Researcher: The target is a CAP domain-containing protein from Cyanobacteriota, possibly a single domain of it, and the design is a 94-residue minibinder.

Target sequence: METTPSGAASGGTREAEPSGFIAEVLRLTNQFRQQNGVQALSYNNKLGNAAQGHSLNMANQDFFSHTGKDGSTIGQRVTAAGYQWSTTGENIAAGYTTPAAVVEGWINSPGHRANLLNPNYQEIGIGYYHLANDTGQVNYYHYWTQNFGRSL

Starting binder: QKKKSLKELLKEYNLEEIFGIALLYIKNPKDPDRQEEFEFLEEKISKETYKELIEEIKDKKTRERVKKFLKSIGQKDFTDEDFDKLIKLFEKFI

Predicted starting complex, target first:
Amino acid sequence: METTPSGAASGGTREAEPSGFIAEVLRLTNQFRQQNGVQALSYNNKLGNAAQGHSLNMANQDFFSHTGKDGSTIGQRVTAAGYQWSTTGENIAAGYTTPAAVVEGWINSPGHRANLLNPNYQEIGIGYYHLANDTGQVNYYHYWTQNFGRSL
Amino acid sequence: QKKKSLKELLKEYNLEEIFGIALLYIKNPKDPDRQEEFEFLEEKISKETYKELIEEIKDKKTRERVKKFLKSIGQKDFTDEDFDKLIKLFEKFI
């Protein structure tokens, strides 16, 4: 039986709770924040939609960047998803096949680590896209995005 | 997009993180994670802030703090030559 995360990380204010890999990335992110004395983030579906769209676009449009192929910035994508923010940030990764691996990778990367522990963020959305390619030798098949925010 | 002063940048990062990001990129410039991390940082740094960072990393005590930080996250084997390469990288943005 899988236990639900305790308390603050997945509160009842969301219309839909994350599941699968998204839920596990959320849990591990908040575990790391709490271990470092930083308040857990609440999941936000608008940030999640932005993150999911970006992961899908990186996979399908063959790029790896905070700048979208359409020239969009992090803030523009988050705003387009309907999230009104005073501060926002983003972590991306590619090639990791599990939530534990991607979160560990971010923890051991100075800039991604700074985003994970930023006390000004209150909310998070997470995206994951698996690009199945039965003939490719490109190593990126898995695309991960975290969008962080503080609402207005 | 918005370029930041050093004071503003230090609200999001400490100096060790800033220099760590650049050094890890220099050591593995084709690693997509290192590219992404450096690009995210670079977009925030003003020309004036690059000048200030260059002066900060000339200080040997600062270099030792950066090495200690990187070792704490499993990254080691940084030399003064690497820091000289970091200065040359930052000079390109001035």
């Amino acid at each position: 039986m899988e236990t639900t995360p305790s308390g603050a990380a997945s509160g009842g204010t969301r219309e839909a709770e994350p599941s699968g890999f998204i839920a596990e990335v959320l849990r591990l992110t908040n575990q790391f924040r709490q271990q470092n004395g930083v308040q857990a983030l609440s999941y936000n579906n608008k940030l999640g939609n932005a993150a999911q769209g970006h992961s899908l676009n990186m996979a399908n449009q063959d790029f790896f960047s905070h700048t979208g192929k359409d020239g969009s910035t992090i803030g523009q994508r988050v705003t387009a998803a309907g999230y009104q923010w005073s501060t926002t940030g983003e972590n991306i990764a590619a090639g990791y096949t599990t939530p534990a691996a991607v979160v560990e990778g971010w923890i051991n990367s100075p800039g991604h680590r700074a985003n994970l522990l930023n006390p000004n963020y209150q909310e998070i959305g997470i995206g994951y896209y698996h690009l199945a390619n039965d003939t490719g030798q490109v190593n990126y098949y898995h695309y991960w995005t975290q969008n962080f925010g503080r609402s207005l | 997009q918005k370029k930041k002063s050093l004071k503003e940048l230090l609200k999001e990062y400490n100096l060790e993180e800033i220099f760590g990001i650049a050094l890890l990129y220099i050591k593995n410039p084709k690693d997509p994670d290192r590219q992404e991390e450096f690009e995210f940082l670079e977009e925030k740094i003003s020309k004036e802030t690059y000048k200030e960072l260059i002066e900060e990393i000339k200080d040997k005590k600062t270099r030792e703090r950066v090495k200690k930080f990187l070792k704490s996250i499993g990254q080691k084997d940084f030399t003064d030559e690497d820091f000289d390469k970091l200065i040359k990288l930052f000079e390109k943005f001035i």

What does the site look like?

Modeller: On the target, a largely helical stretch runs from Ile107 to Ala114, with Pro110 at its middle. The site also takes in a strand from Ile92 to Ala94, the helical Ile74, and loop residues including Phe64, His66, Tyr96 and Tyr140. The binder meets it mainly through helices 2, 3 and 5. Every structure and effect here comes from a computed prediction of the interface, and none is measured.

Researcher: What happens on changing binder arginine 34 to tyrosine, in helix 3?

Modeller: Predicted affinity decreases sharply. Arg34 only grazes the target's Ser109 and Pro110, yet the mutant has no reliable pose. So light a contact does not explain the loss. The starting design remains the incumbent, the best so far.

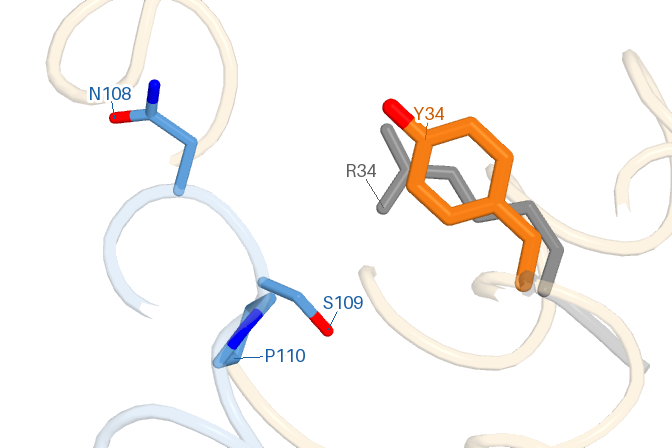
Arginine 34 to tyrosine near Asn108, Ser109 and Pro110, with the old side chain gray, the new one orange and target residues blue. Throughout, dashed lines are the polar contacts of just the one model drawn; a bond that most other predictions lack is treated as absent in the text.

Researcher: And proline 32 to isoleucine, in the same helix?

Modeller: That gives a large increase in predicted affinity. Pro32 hardly reaches the target's Tyr140, whereas Ile32 rests against both Tyr140 and Phe64. A branched hydrocarbon side chain plausibly suits these aromatic rings, burying surface that proline leaves open. This mutant becomes the incumbent.

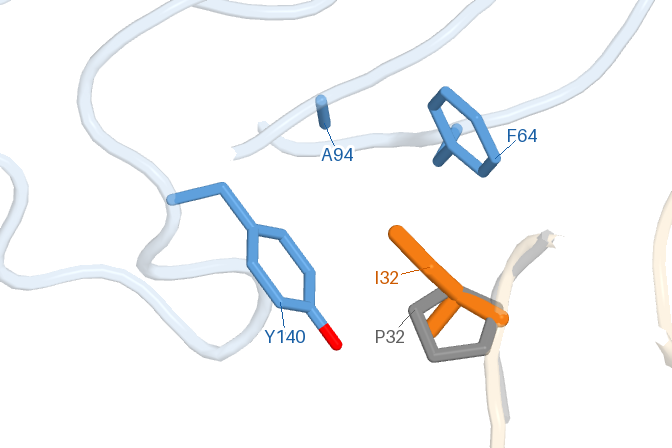
Proline 32 to isoleucine, with the target's Phe64, Ala94 and Tyr140.

Researcher: What about its neighbour, aspartate 33 to asparagine?

Modeller: Predicted affinity increases. Asp33 hydrogen-bonds to the target's Tyr96; Asn33 instead sits against Ala93 and bonds to the backbone of Ala94. An amide can donate as well as accept hydrogen bonds and costs less to bury than a charge, which may suit this strand. Binder Ile21 and Glu37 lose their packing against the target's Gly111, but the mutation is kept.

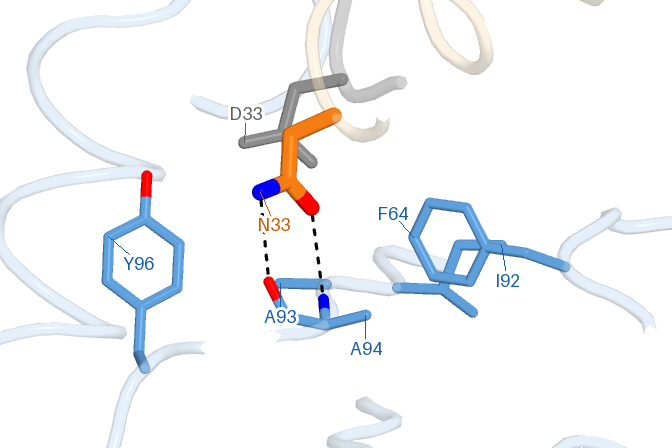
Aspartate 33 to asparagine, with the target's Ala93, Ala94 and Tyr96.

Researcher: How does isoleucine 21 to methionine, in helix 2, fare alongside leucine 70 to phenylalanine, in helix 5?

Modeller: The pair decreases predicted affinity and is dropped. Met21 keeps the contact with the target's Pro110 and adds Gly111, while Phe70 reaches Pro110 where Leu70 has no lasting contact. However, binder Phe69 and Ile73 both come off that proline. The newcomers may displace useful packing, though neither can be blamed individually.

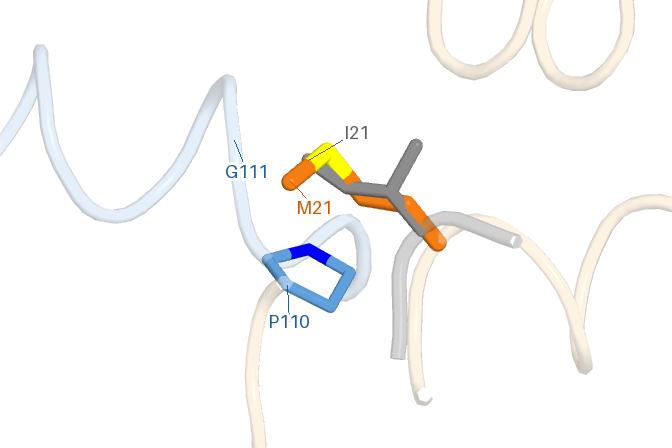
Isoleucine 21 to methionine, with the target's Pro110 and Gly111.

Researcher: What does asparagine 33 to tyrosine do?

Modeller: It brings a steep decrease in predicted affinity, so Asn33 stays. Tyr33 retains the Ala93 contact and the Ala94 backbone bond, and also meets the target's Phe64, Tyr96 and His112. Binder Tyr13, Glu17 and Ile21 gain contacts too. None of this accounts for the result: touching more of the target need not mean fitting it better.

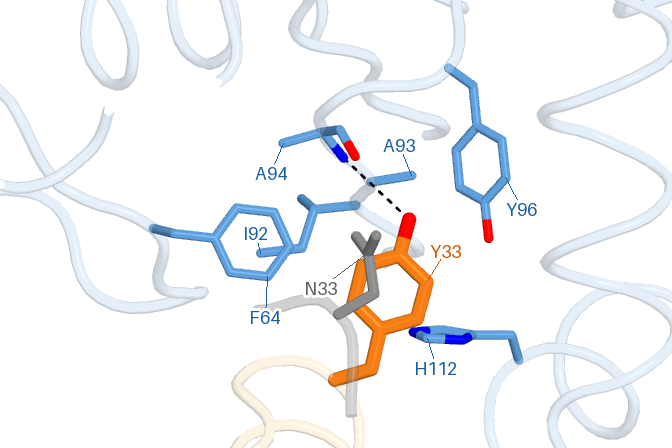
Asparagine 33 to tyrosine, among the target's Phe64, Ala93, Ala94, Tyr96 and His112.

Researcher: And isoleucine 21 to tyrosine?

Modeller: Predicted affinity decreases greatly. Ile21 lies against the target's Pro110, and with tyrosine the binder cannot be placed with confidence. A large, rigid ring may not fit where the compact isoleucine does. The incumbent stands.

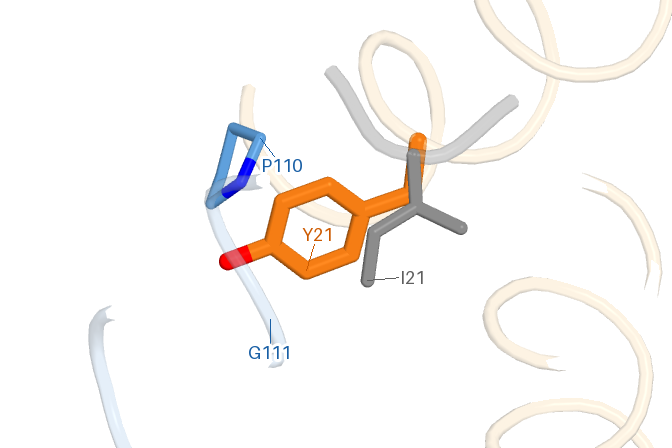
Isoleucine 21 to tyrosine, beside the target's Pro110 and Gly111.

Researcher: Suppose leucine 24 to tryptophan, in helix 2, comes with glutamate 37 to leucine, in helix 3?

Modeller: There is a large decrease in predicted affinity, and neither is kept. Leu24 contacts the target's Pro110. Glu37 hydrogen-bonds to Ser109 and to the backbone of Gly111 and His112, at the start of a target helix, where exposed amide groups typically welcome a carboxylate. The mutant's pose is too uncertain to read. Leucine cannot make those side-chain bonds and tryptophan may crowd the proline, so either could be responsible.

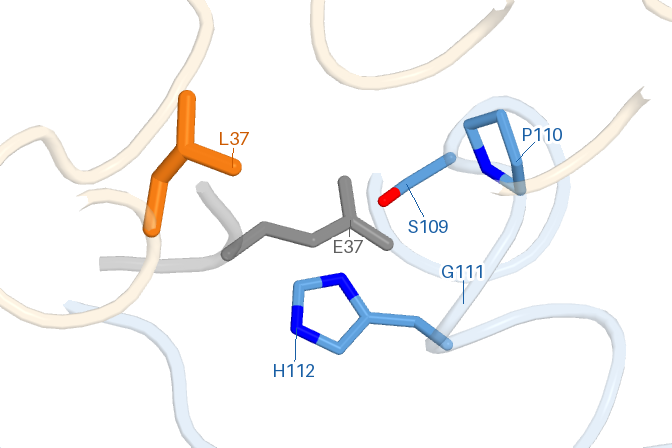
Glutamate 37 to leucine, with the mutant laid onto the earlier design's pose beside the target's Ser109, Gly111 and His112.

Researcher: What about leucine 24 to methionine with glutamate 36 to arginine, in helix 3?

Modeller: Together they decrease predicted affinity sharply, and the incumbent holds. Met24 touches the target's Pro110 just as leucine does. Glu36 lies against Phe64 and Ile92 and hydrogen-bonds to His66 and His112. Arg36 gives up Ile92 and both histidines, bonding to the Phe64 backbone and leaning on Phe64 and Ser65. The histidines may prefer an acid to a long, positive side chain, but that mutation is not isolated here.

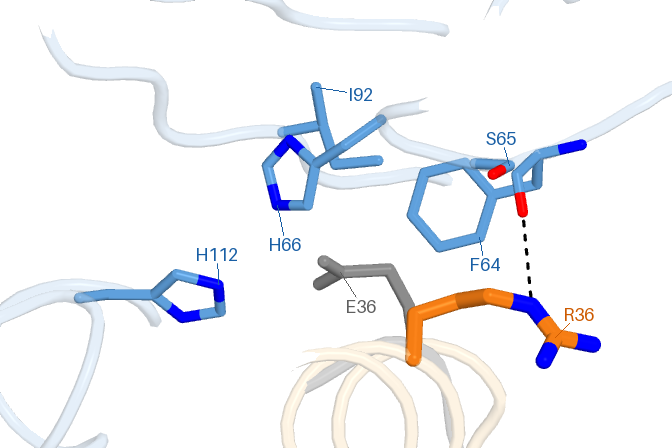
Glutamate 36 to arginine, with the target's Phe64, Ser65, His66, Ile92 and His112.

Researcher: And leucine 24 to methionine with isoleucine 73 to histidine, in helix 5?

Modeller: Predicted affinity decreases, so both are set aside. Met24 adds the target's Ser109 to Pro110, and His73 retains isoleucine's contacts with Pro110 and Arg113. Elsewhere, binder Ile21 leaves Pro110 and binder Phe40 leaves the target's Ile74. The surrounding packing seems to loosen, through either mutation or both.

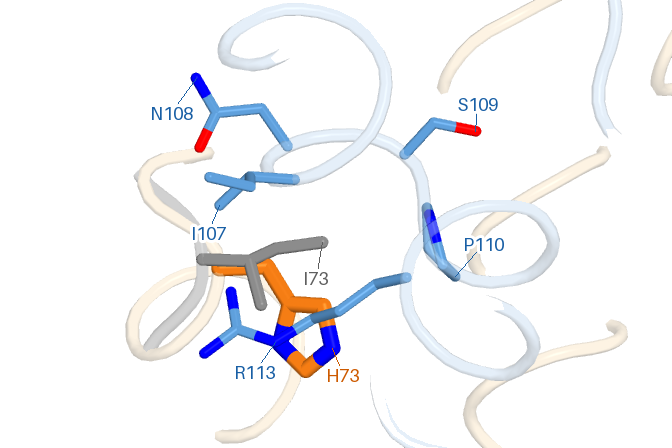
Isoleucine 73 to histidine, with the target's Asn108, Pro110 and Arg113.

Researcher: How does glutamate 17 to histidine, in helix 2, compare?

Modeller: The decrease in predicted affinity is large. Glu17 rests on the target's Pro110, while His17 finds no consistent partner. The binder shifts, and its Phe40 loses the target's Ile74. Glutamate's flexible stem may fit beside the proline in a way a ring cannot. Glu17 stays.

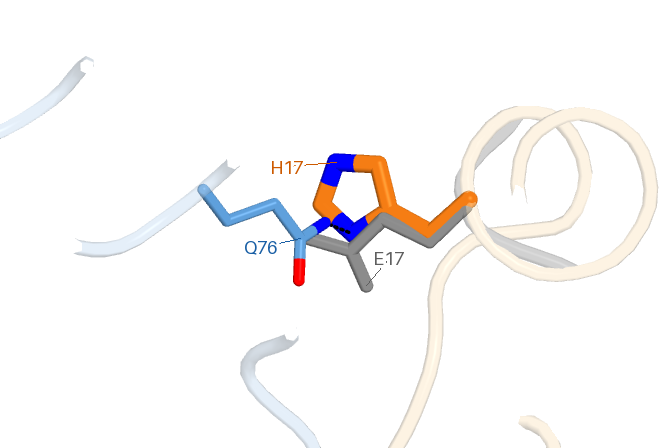
Glutamate 17 to histidine, with the old binder laid onto the new pose and the target's Gln76 drawn.

Researcher: And glutamate 17 to tyrosine?

Modeller: Predicted affinity again decreases heavily, leaving the incumbent in place. In place of Glu17's contact with Pro110, there is no dependable pose at all. Both replacements add a ring and remove a negative charge, so shape, charge or both could matter.

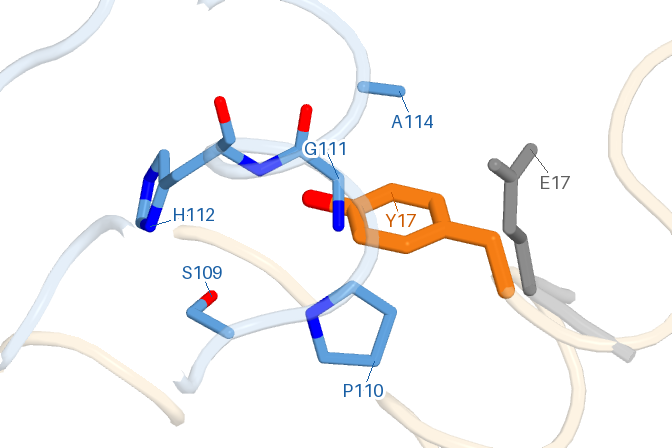
Glutamate 17 to tyrosine, with the mutant laid onto the earlier design's pose near the target's Pro110, Gly111 and Ala114.

Researcher: What about arginine 34 to tyrosine together with phenylalanine 93 to isoleucine, in helix 6?

Modeller: This pair increases predicted affinity and becomes the incumbent. Arg34 brushes the target's Asn108, Ser109 and Pro110, and Tyr34 brushes only the first two. Binder position 93 makes no stable target contact with either side chain. Binder Glu36 even loses its bond to the target's His66, and Phe40 its contact with Ile74, so the contacts leave the gain unexplained. Tyr34 alone fares badly in the starting design, but here Ile32, Asn33 and Ile93 accompany it. Its effect may depend on that context, and neither mutation can take the credit.

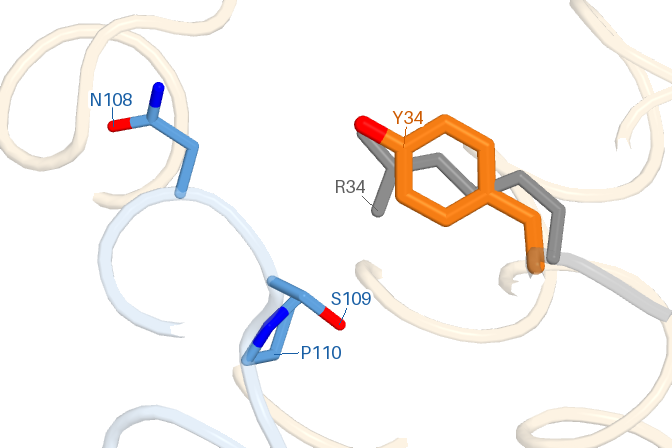
Arginine 34 to tyrosine, beside the target's Asn108, Ser109 and Pro110.

Researcher: What comes of glycine 20 to alanine, in helix 2, with asparagine 33 to serine?

Modeller: A sharp decrease in predicted affinity, and both are discarded. Gly20 just skims the target's Pro110, and Asn33 holds Ala93 and the Ala94 backbone; the mutant yields no trustworthy pose. The added methyl might crowd the proline, or serine might be too short to engage the strand. The two cannot be separated.

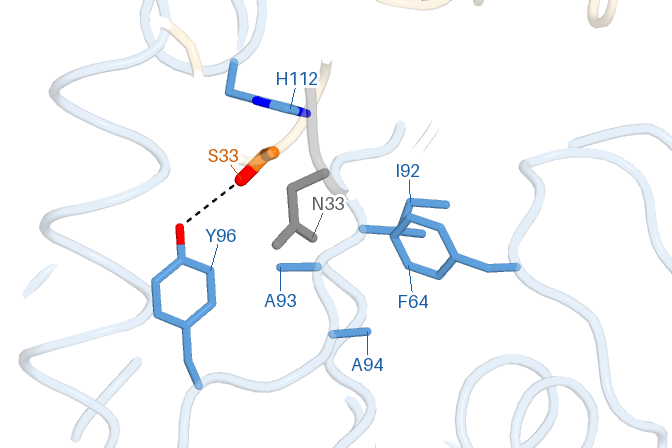
Asparagine 33 to serine, with the target's Ile92, Ala93, Ala94 and Tyr96.

Researcher: And threonine 49 to serine, in helix 4?

Modeller: Predicted affinity is essentially unchanged. Neither side chain has a persistent target contact, which fits a mild substitution away from the interface. Binder Glu36 regains its bond to the target's His66 without evident benefit, and the incumbent keeps Thr49.

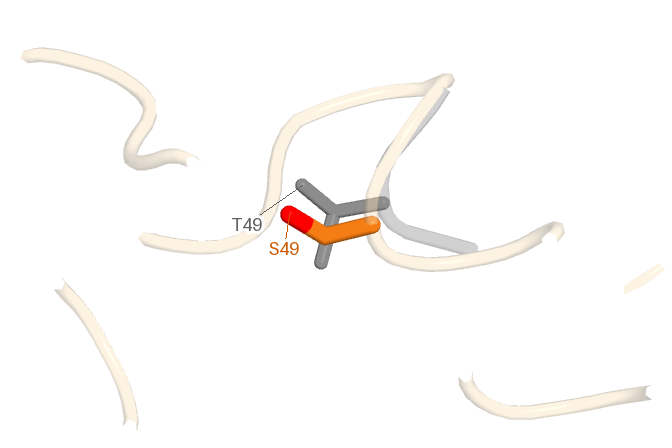
Threonine 49 to serine, with no target residue close enough to be drawn.

Researcher: What does isoleucine 73 to phenylalanine do?

Modeller: It decreases predicted affinity, so Ile73 remains. Both side chains meet the target's Asn108, Pro110 and Arg113, and binder Glu36 recovers its His66 bond, so the contacts offer no clear cause. Taken with the histidine mutant, which also carries Met24, it suggests that a flat ring fits here less well than a branched chain.

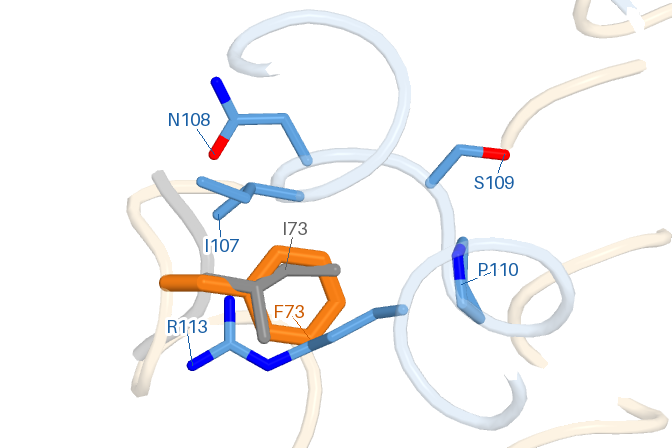
Isoleucine 73 to phenylalanine, with the target's Asn108, Pro110 and Arg113.

Researcher: Which design comes out best overall?

Modeller: The one combining proline 32 to isoleucine, aspartate 33 to asparagine, arginine 34 to tyrosine and phenylalanine 93 to isoleucine. Its predicted affinity is far above the start's, and its interface is modelled with confidence.

Final binder: QKKKSLKELLKEYNLEEIFGIALLYIKNPKDINYQEEFEFLEEKISKETYKELIEEIKDKKTRERVKKFLKSIGQKDFTDEDFDKLIKLFEKII

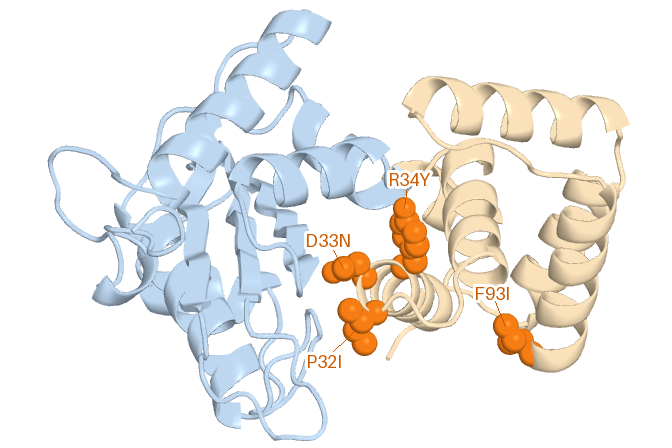
The whole final complex, with the target pale blue, the binder pale orange and side chains that differ from the start as orange spheres.

Researcher: So what does this target want from a binder?

Modeller: The predictions favor a close-fitting collar around the target's Pro110, made of binder Glu17, Ile21, Leu24, Phe69 and Ile73, with binder Gln75 bonding to the Asn108 backbone.

Along helix 3, they favor a branched hydrophobe at 32 against the target's Phe64 and Tyr140, and a small neutral amide at 33 for the Ala94 backbone. Glu36 lies against Phe64 and Ile92, Glu37 bonds to Ser109 and the Gly111 and His112 backbone, and Phe40 meets His66. Both glutamates look worth keeping, although the evidence comes from paired mutations. Tyr34 and Ile93 are supported only as a pair in this background.

The predictions disfavor rings at binder positions 17, 21 and 73, and tyrosine at 33, even where the bulkier side chain reaches more of the target.